Interviewer: What is the target?

Designer: It is a 4Fe-4S ferredoxin-type domain-containing protein from Alphaproteobacteria, possibly just one domain of it. The binder is an antibody Fv with a heavy and a light chain.

Interviewer: These are the sequences, with residues numbered sequentially along each chain and not by an antibody scheme.

Target: MTLERISAEAAASALIVMGALHPADAAGTVVLLGTGPGFWPVFSAAQEYGDGQRDPVDRWSKRVIGAIAANLGAETAFPSDGPPYPPFIAWALASGRFHTSPVGMMVHDQVGLMISLRGALLLPDRIDLPVADAPSPCDSCDAPCTRACPVGALAAGRAYDVDACRGYLDTAAGSACMEAGCAARLACPLSAGAARDPAQSALHMRAFLRR

Starting design: VH: DVQLQESGPSLVKPSQTLSLTCSVTGDSITSGKWSWIRKFPGNRLEYMGYVNQGGHTAYNPSLKSRISITRDTSKNQYYLDLNSVTTEDTATYYCANLEKGYWGQGTLVTVSA VL: DIVLTQSPATLSVTPGNSVSLSCRASQSSWSSLHWYQQKSHESPRLLIKAASELASGIPSRFSGSGSGTDFTLSINSVETEDFGMYFCQQKRWFLVTFGGGTKLEIK

Predicted complex (target, then binder):
Amino acid sequence: MTLERISAEAAASALIVMGALHPADAAGTVVLLGTGPGFWPVFSAAQEYGDGQRDPVDRWSKRVIGAIAANLGAETAFPSDGPPYPPFIAWALASGRFHTSPVGMMVHDQVGLMISLRGALLLPDRIDLPVADAPSPCDSCDAPCTRACPVGALAAGRAYDVDACRGYLDTAAGSACMEAGCAARLACPLSAGAARDPAQSALHMRAFLRR
Amino acid sequence: DVQLQESGPSLVKPSQTLSLTCSVTGDSITSGKWSWIRKFPGNRLEYMGYVNQGGHTAYNPSLKSRISITRDTSKNQYYLDLNSVTTEDTATYYCANLEKGYWGQGTLVTVSA
Amino acid sequence: DIVLTQSPATLSVTPGNSVSLSCRASQSSWSSLHWYQQKSHESPRLLIKAASELASGIPSRFSGSGSGTDFTLSINSVETEDFGMYFCQQKRWFLVTFGGGTKLEIK
């Protein structure tokens, strides 16, 4: 079992390996999966997209990642499994591929602020993992994410003002965010690596507004 | 509605292989994790291992050299083989699916000369 | 590995009284803790899932509480059919661990 094989299995379903780690509290390996380039055509053709039921991306993720796990002999964990919830933020940071951004959200070395973690594979063995000790990409960045939110709900050194964001999204002026996604996330130079379809961003924004 | 039933010998000699069958009705063994668990005379429970929906297995490390869990999806059955048994393997053996809350009735297996 | 320590090992009680059974994990985990009952000559049955959620068909005199490393099963007004063994169980990745059990007995 190699990380390259796992990456190939995930890519067949338009998922990418977002990071991997050897957890301190268990023998084995955690492999984090999320959406990457090419996700939207695959998801928008899936039964979960068109069936009118709640949480289509979560249901798609559980079906697809569950199938990958079964093929590989892995267990799964999902961000919605709880309470108690699997520690996805701690796992992401421990992988060395995620860092805290100036606006408090995680930033990923490939997809920037356009992070959509869908699940994790839990492997029984410690597989070989690449060294991931690069410094935060934000250390040398001008931090455009701190200036991009039209209502300042995301800004440097502040807690995310969720109520200000939701209030703005309910207005006609907020339709740009609803249709294209979070302006702060879009401002990150690394977010281009996600090649995020605006339709995917719109879906995530609608889910966010519903809570 | 869902039933798990253990079957196999009640007496096994030391050094032989203990072989048990779990017959499942009312649900498919191709969904979820199907386990073997045993209870020793002192009421201690020990998780032995499972076979999952993809046919992959995981075993308790204390048993890893002696245990095999297999399945036959056409019969909706899964199996336990425990090699090289000793008198300390005397226990009541259960098949179970812990995620779904299913347990068999258990079968006592005595290992004695 | 997580060790689940149950106390007391044996608990004698008169029917009608209330009791609490303790399960302590050697370390905290994100996996849910469950409680099982096993009466003589029966298979174990699930009582409480996820520390506090009553399983289907279980009487309301049973309740569970706790988080982290300390968990409690409570039986309000013990009935004669409640005597038997009680086990806590925690799943962690591929490993399932049971506590050593508490025997609930009359008097």

Where is the site?

Designer: The heavy chain meets the target from Ala70 to Glu75, where a helix runs through a loop into a strand. The light chain covers the target's loop around Asp25, the strand bearing Leu122 and a proline-rich loop near Trp91. The structures, and whether each change helps or hurts binding, are computed predictions that no measurement has confirmed.

Interviewer: What does light R92K, in CDR-L3, do?

Designer: It is predicted to be neutral, so the starting design remains the running best. Light Arg92 forms a salt bridge with the target's Asp25, rests against it and hydrogen bonds to its backbone. Lysine keeps only the salt bridge. Elsewhere, heavy Lys64 pairs with target Asp125 and light Trp93 reaches target Gly28, while heavy Gln53 leaves target Ala70. These gains and losses may cancel.

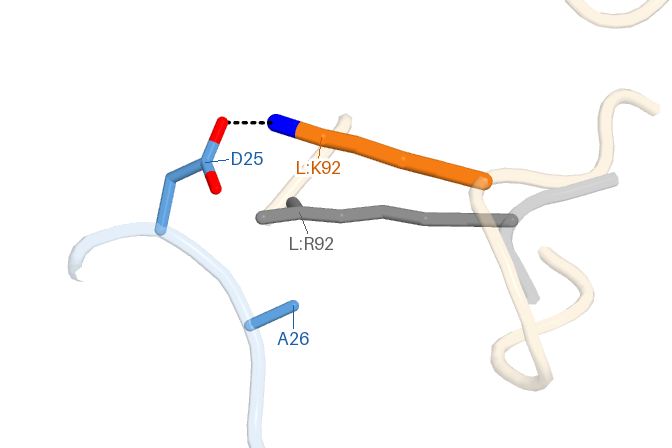
Light R92K is shown with the old side chain in gray, the new one in orange and the target's Asp25 and Ala26 in blue. Throughout, dashed lines are the polar contacts of just the one model drawn; the text goes by what most predictions agree on, which may be fewer bonds.

Interviewer: And light W30L, in CDR-L1?

Designer: That candidate ranks lower and is set aside. Light Trp30 lies against the target's Ala77, Pro86, Pro87, Trp91 and Leu122, a nonpolar patch whose rings suit a flat aromatic partner. With leucine, the complex has no reliable predicted arrangement. Leucine is hydrophobic too, but probably cannot span the same surface.

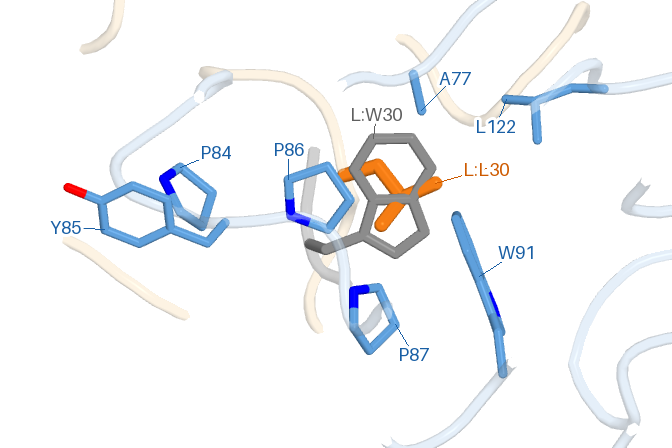
Light W30L is shown with target residues including Pro86, Pro87 and Trp91.

Interviewer: How does light F94R, in CDR-L3, fare?

Designer: It is predicted to be harmful. Light Phe94 sits against the target's Leu122, Leu123, Pro124 and Glu75. Arginine could in principle pair with that glutamate, but the variant cannot be placed on the target with confidence. Burying a charge among mostly nonpolar neighbours is likely to be costly.

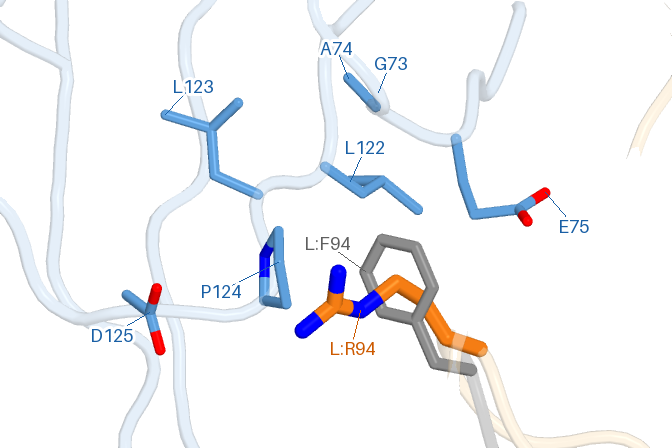
Light F94R, laid onto the earlier design's pose, is shown with target residues including Glu75, Leu122 and Pro124.

Interviewer: What about light F94W?

Designer: It makes a poorer predicted binder. Tryptophan stays aromatic, yet its docking is uncertain and there are no trustworthy new contacts to compare. The larger ring system may not fit the space that phenylalanine fills between the target's Glu75 and Leu122.

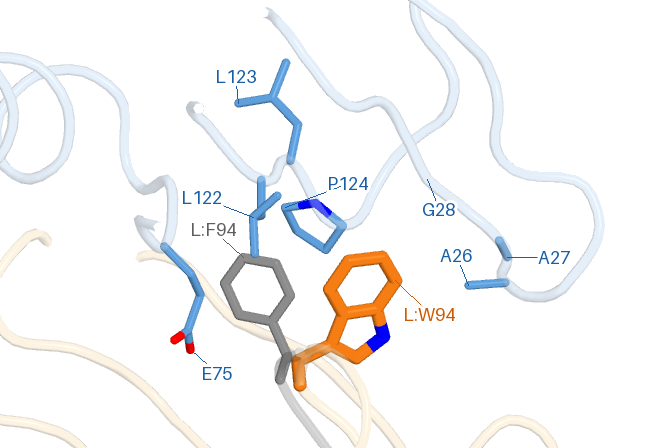
Light F94W is shown with target residues including Glu75, Leu122 and Leu123.

Interviewer: What happens with light W30Y?

Designer: The prediction is that it destabilizes the complex, and no dependable binding mode emerges. Tyrosine offers a smaller ring and a polar hydroxyl to the target's prolines and Trp91. I infer that the size and shape of tryptophan matter here, beyond being aromatic.

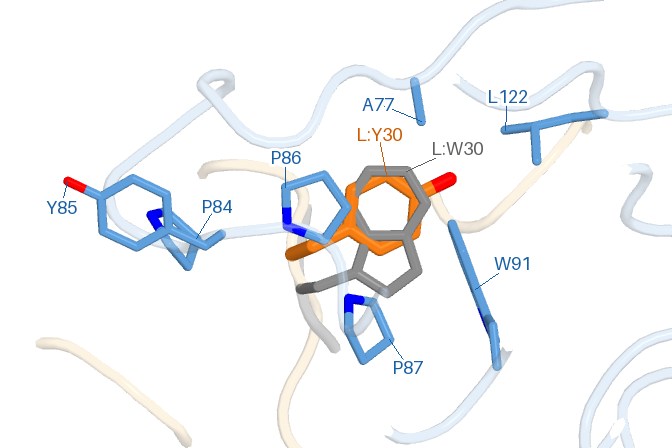
Light W30Y is shown with target residues including Ala77, Pro86 and Trp91.

Interviewer: And light F94N?

Designer: This candidate ranks lower, so phenylalanine stays. The model leaves the variant's position on the target unresolved. Asparagine is small and polar, and presumably cannot replace the ring's hydrophobic contact with the target's Leu122, Leu123 and Pro124.

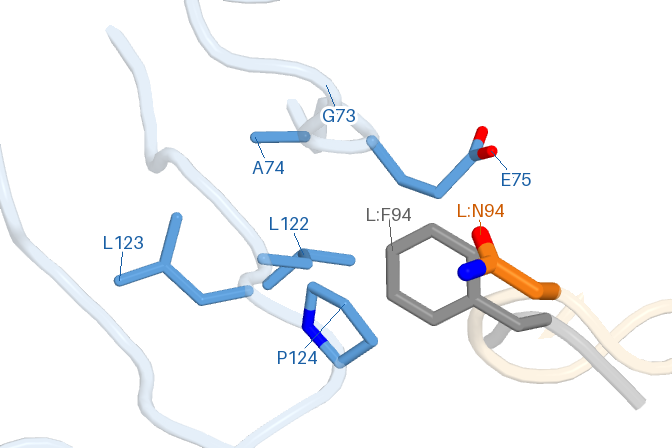
Light F94N is shown with target residues including Glu75, Leu123 and Pro124.

Interviewer: What does light W93A, also in CDR-L3, do?

Designer: It is predicted to be deleterious. Light Trp93 nestles against the target's Pro23, Ala26, Val30 and Leu122, bridging a loop and neighbouring strands. Alanine leaves only a methyl group, and the predicted complex becomes unreliable. The likely cause is the loss of that broad nonpolar contact.

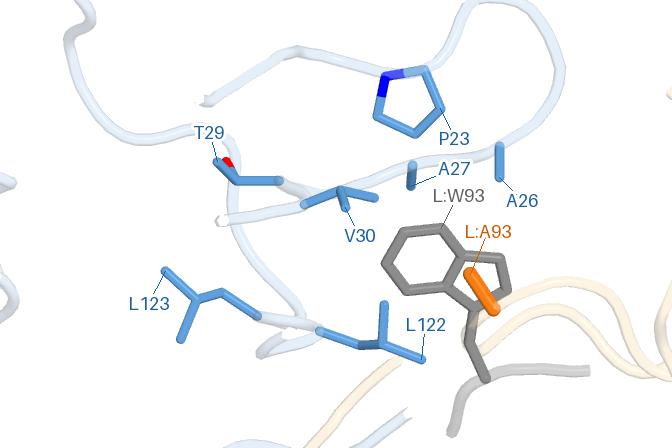
Light W93A is shown with target residues including Pro23, Val30 and Leu122.

Interviewer: How about light S32L, in CDR-L1?

Designer: It is predicted to be harmless, but brings no gain and is not kept. Light Ser32 only grazes the target's Pro83 and Pro84, and leucine just brushes Pro84. At the rim of the interface, the extra hydrophobic bulk seems to find little to cover.

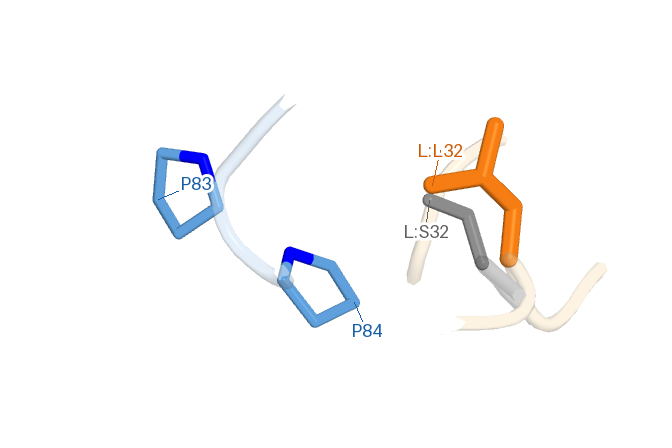
Light S32L is shown with the target's Pro83 and Pro84.

Interviewer: What is the outcome for light W30D?

Designer: It ranks below the starting design, which is still the running best. No convincing placement is found for it. Aspartate is short and charged, and the nonpolar patch around the target's Pro86 and Trp91 offers little to repay the cost of shedding its water.

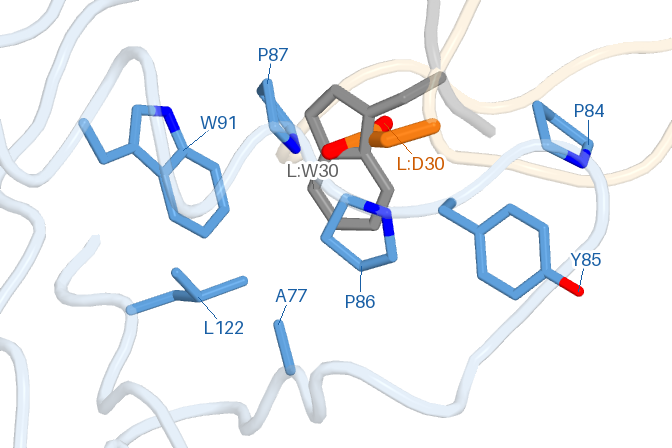
Light W30D is shown with target residues including Pro86, Pro87 and Trp91.

Interviewer: And light R92Y?

Designer: This is a far better predicted binder, and it becomes the running best. Arginine's salt bridge, backbone hydrogen bond and packing at the target's Asp25 give way to a hydrogen bond from tyrosine to that residue. Next door, light Trp93 gains contact with target Gly28, but that also happens with lysine, so it hardly explains the gain. Perhaps the stiffer tyrosine presents its donor at less cost than a long, flexible side chain. The contacts alone don't account for so large a change.

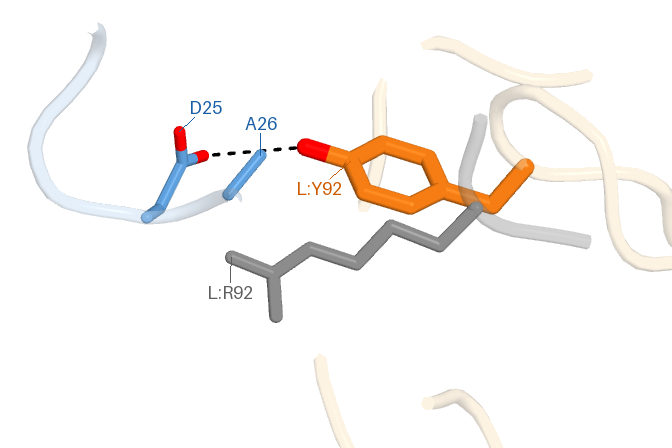
Light R92Y is shown with the target's Asp25 and Ala26.

Interviewer: From that design, what does light Y92S do?

Designer: It ranks far lower, and tyrosine is retained. Serine also has a hydroxyl, but it loses the bond to the target's Asp25 and makes no lasting contact, probably because it is too short. Heavy His56 also loses its hydrogen bond to the backbone of target Asn71, and light Phe94 leaves target Ala74, though heavy Lys33 gains packing against target Glu75.

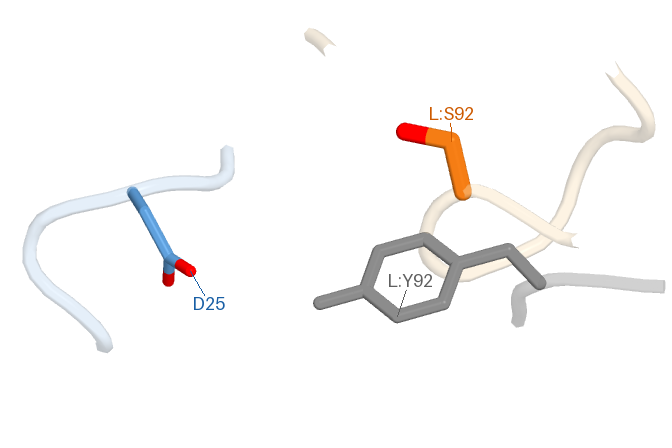
Light Y92S is shown with the target's Asp25.

Interviewer: What about light W30V?

Designer: Valine is predicted to be harmful and is not carried forward. It gives up tryptophan's broad contact and merely skims the target's Asp81 and Pro86. Nearby contacts rearrange: light Ser32 hydrogen bonds to the backbone of target Gly82, light Leu33 makes a backbone-to-backbone bond with target Pro83, and light Ala51 leans on that proline. Light Phe94, meanwhile, loses target Leu122. The new contacts apparently cannot make up for the missing ring.

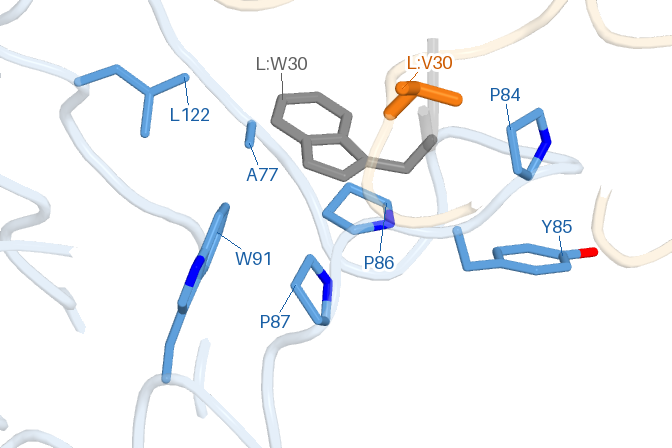
Light W30V is shown with target residues including Ala77, Pro86 and Trp91.

Interviewer: How does heavy T57P, in CDR-H2, fare?

Designer: It is predicted to be beneficial, and joins light R92Y in the running best. Neither threonine nor proline keeps a steady contact with the target, and the one gain is on the other chain, where light Trp30 picks up target Tyr85. Proline restricts the backbone and might steady the loop carrying heavy His56, which touches the target's Asn71 to Gly73. That is an inference, since the contacts show no direct cause.

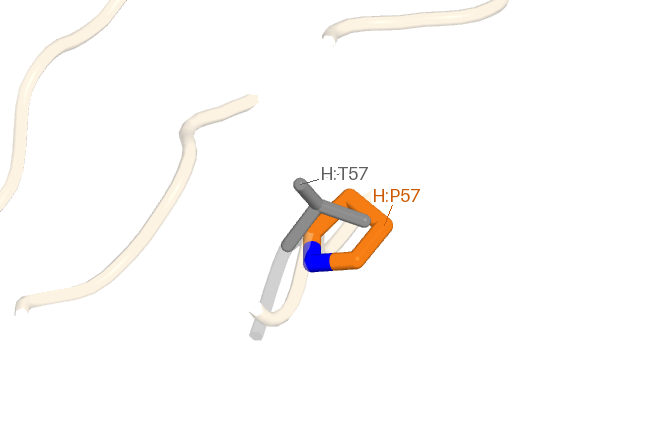
Heavy T57P is shown, with no target residue close enough to be drawn.

Interviewer: With that proline in place, what does light Y92R do?

Designer: The reversion is predicted to destabilize the complex, so tyrosine stays. Arginine restores the salt bridge to the target's Asp25 in place of tyrosine's hydrogen bond. Opposite charges look attractive, but a salt bridge competing with water can be worth little, which may be the case here.

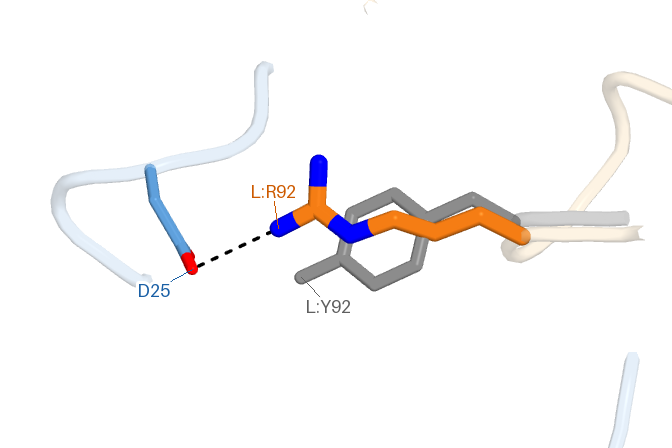
Light Y92R is shown with the target's Asp25.

Interviewer: And light W30D on this background?

Designer: It is a far poorer predicted binder, and the running best is unchanged. Light Trp30 now covers the target's Tyr85 as well as Ala77, Pro86, Pro87, Trp91 and Leu122, while aspartate holds on to none of them. The gains elsewhere do not appear to make this tryptophan dispensable.

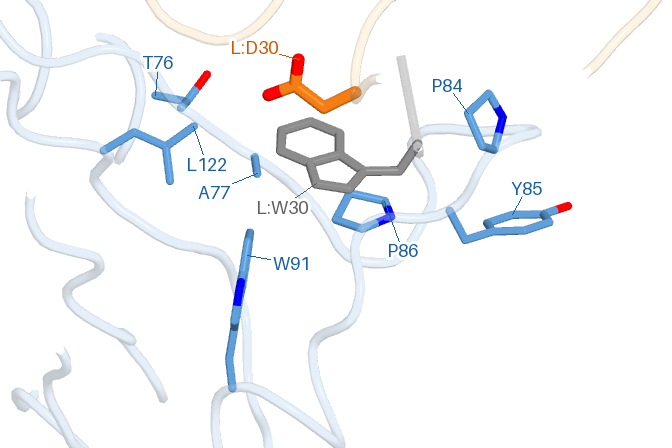
Light W30D is shown with target residues including Tyr85, Pro86 and Trp91.

Interviewer: Which design is best overall?

Designer: The one with light R92Y and heavy T57P. It ranks far higher than the start, and its interface is predicted with confidence.

Final design: VH: DVQLQESGPSLVKPSQTLSLTCSVTGDSITSGKWSWIRKFPGNRLEYMGYVNQGGHPAYNPSLKSRISITRDTSKNQYYLDLNSVTTEDTATYYCANLEKGYWGQGTLVTVSA VL: DIVLTQSPATLSVTPGNSVSLSCRASQSSWSSLHWYQQKSHESPRLLIKAASELASGIPSRFSGSGSGTDFTLSINSVETEDFGMYFCQQKYWFLVTFGGGTKLEIK

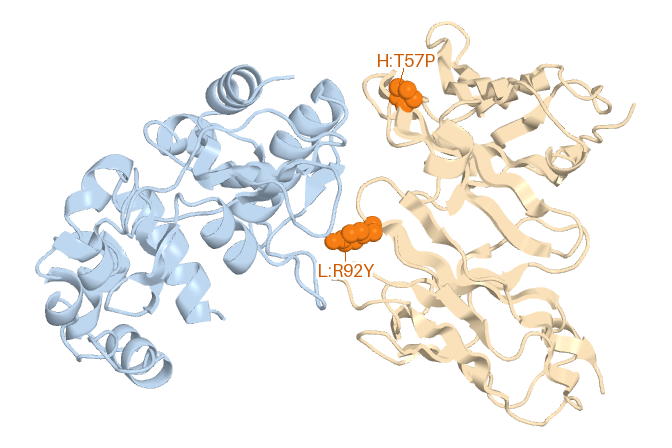
The final complex is shown with the target in pale blue, the binder in pale orange and the side chains that differ from the start as orange spheres.

Interviewer: What does this target want from a binder?

Designer: The predictions favor an aromatic core on the light chain: Trp30 on the target's prolines and Trp91, Trp93 between target Pro23 and Leu122, and Phe94 against target Leu122 to Pro124. At light position 92 they favor tyrosine, a stiff side chain long enough to hydrogen bond to target Asp25, over a positive charge or a short serine. They also favor proline at heavy position 57, while light position 32 seems indifferent between serine and leucine.

In the final model, heavy Lys33 and light Lys91 form salt bridges with target Glu75, and heavy Tyr50 hydrogen bonds to it. Heavy Asn52 and His56 bond to the target's backbone at Ala70 and Asn71, though no replacement tests these polar residues. Above all, the predictions argue against shrinking the light chain's core rings, putting charge at light positions 30 or 94, or assuming that one aromatic can stand in for another.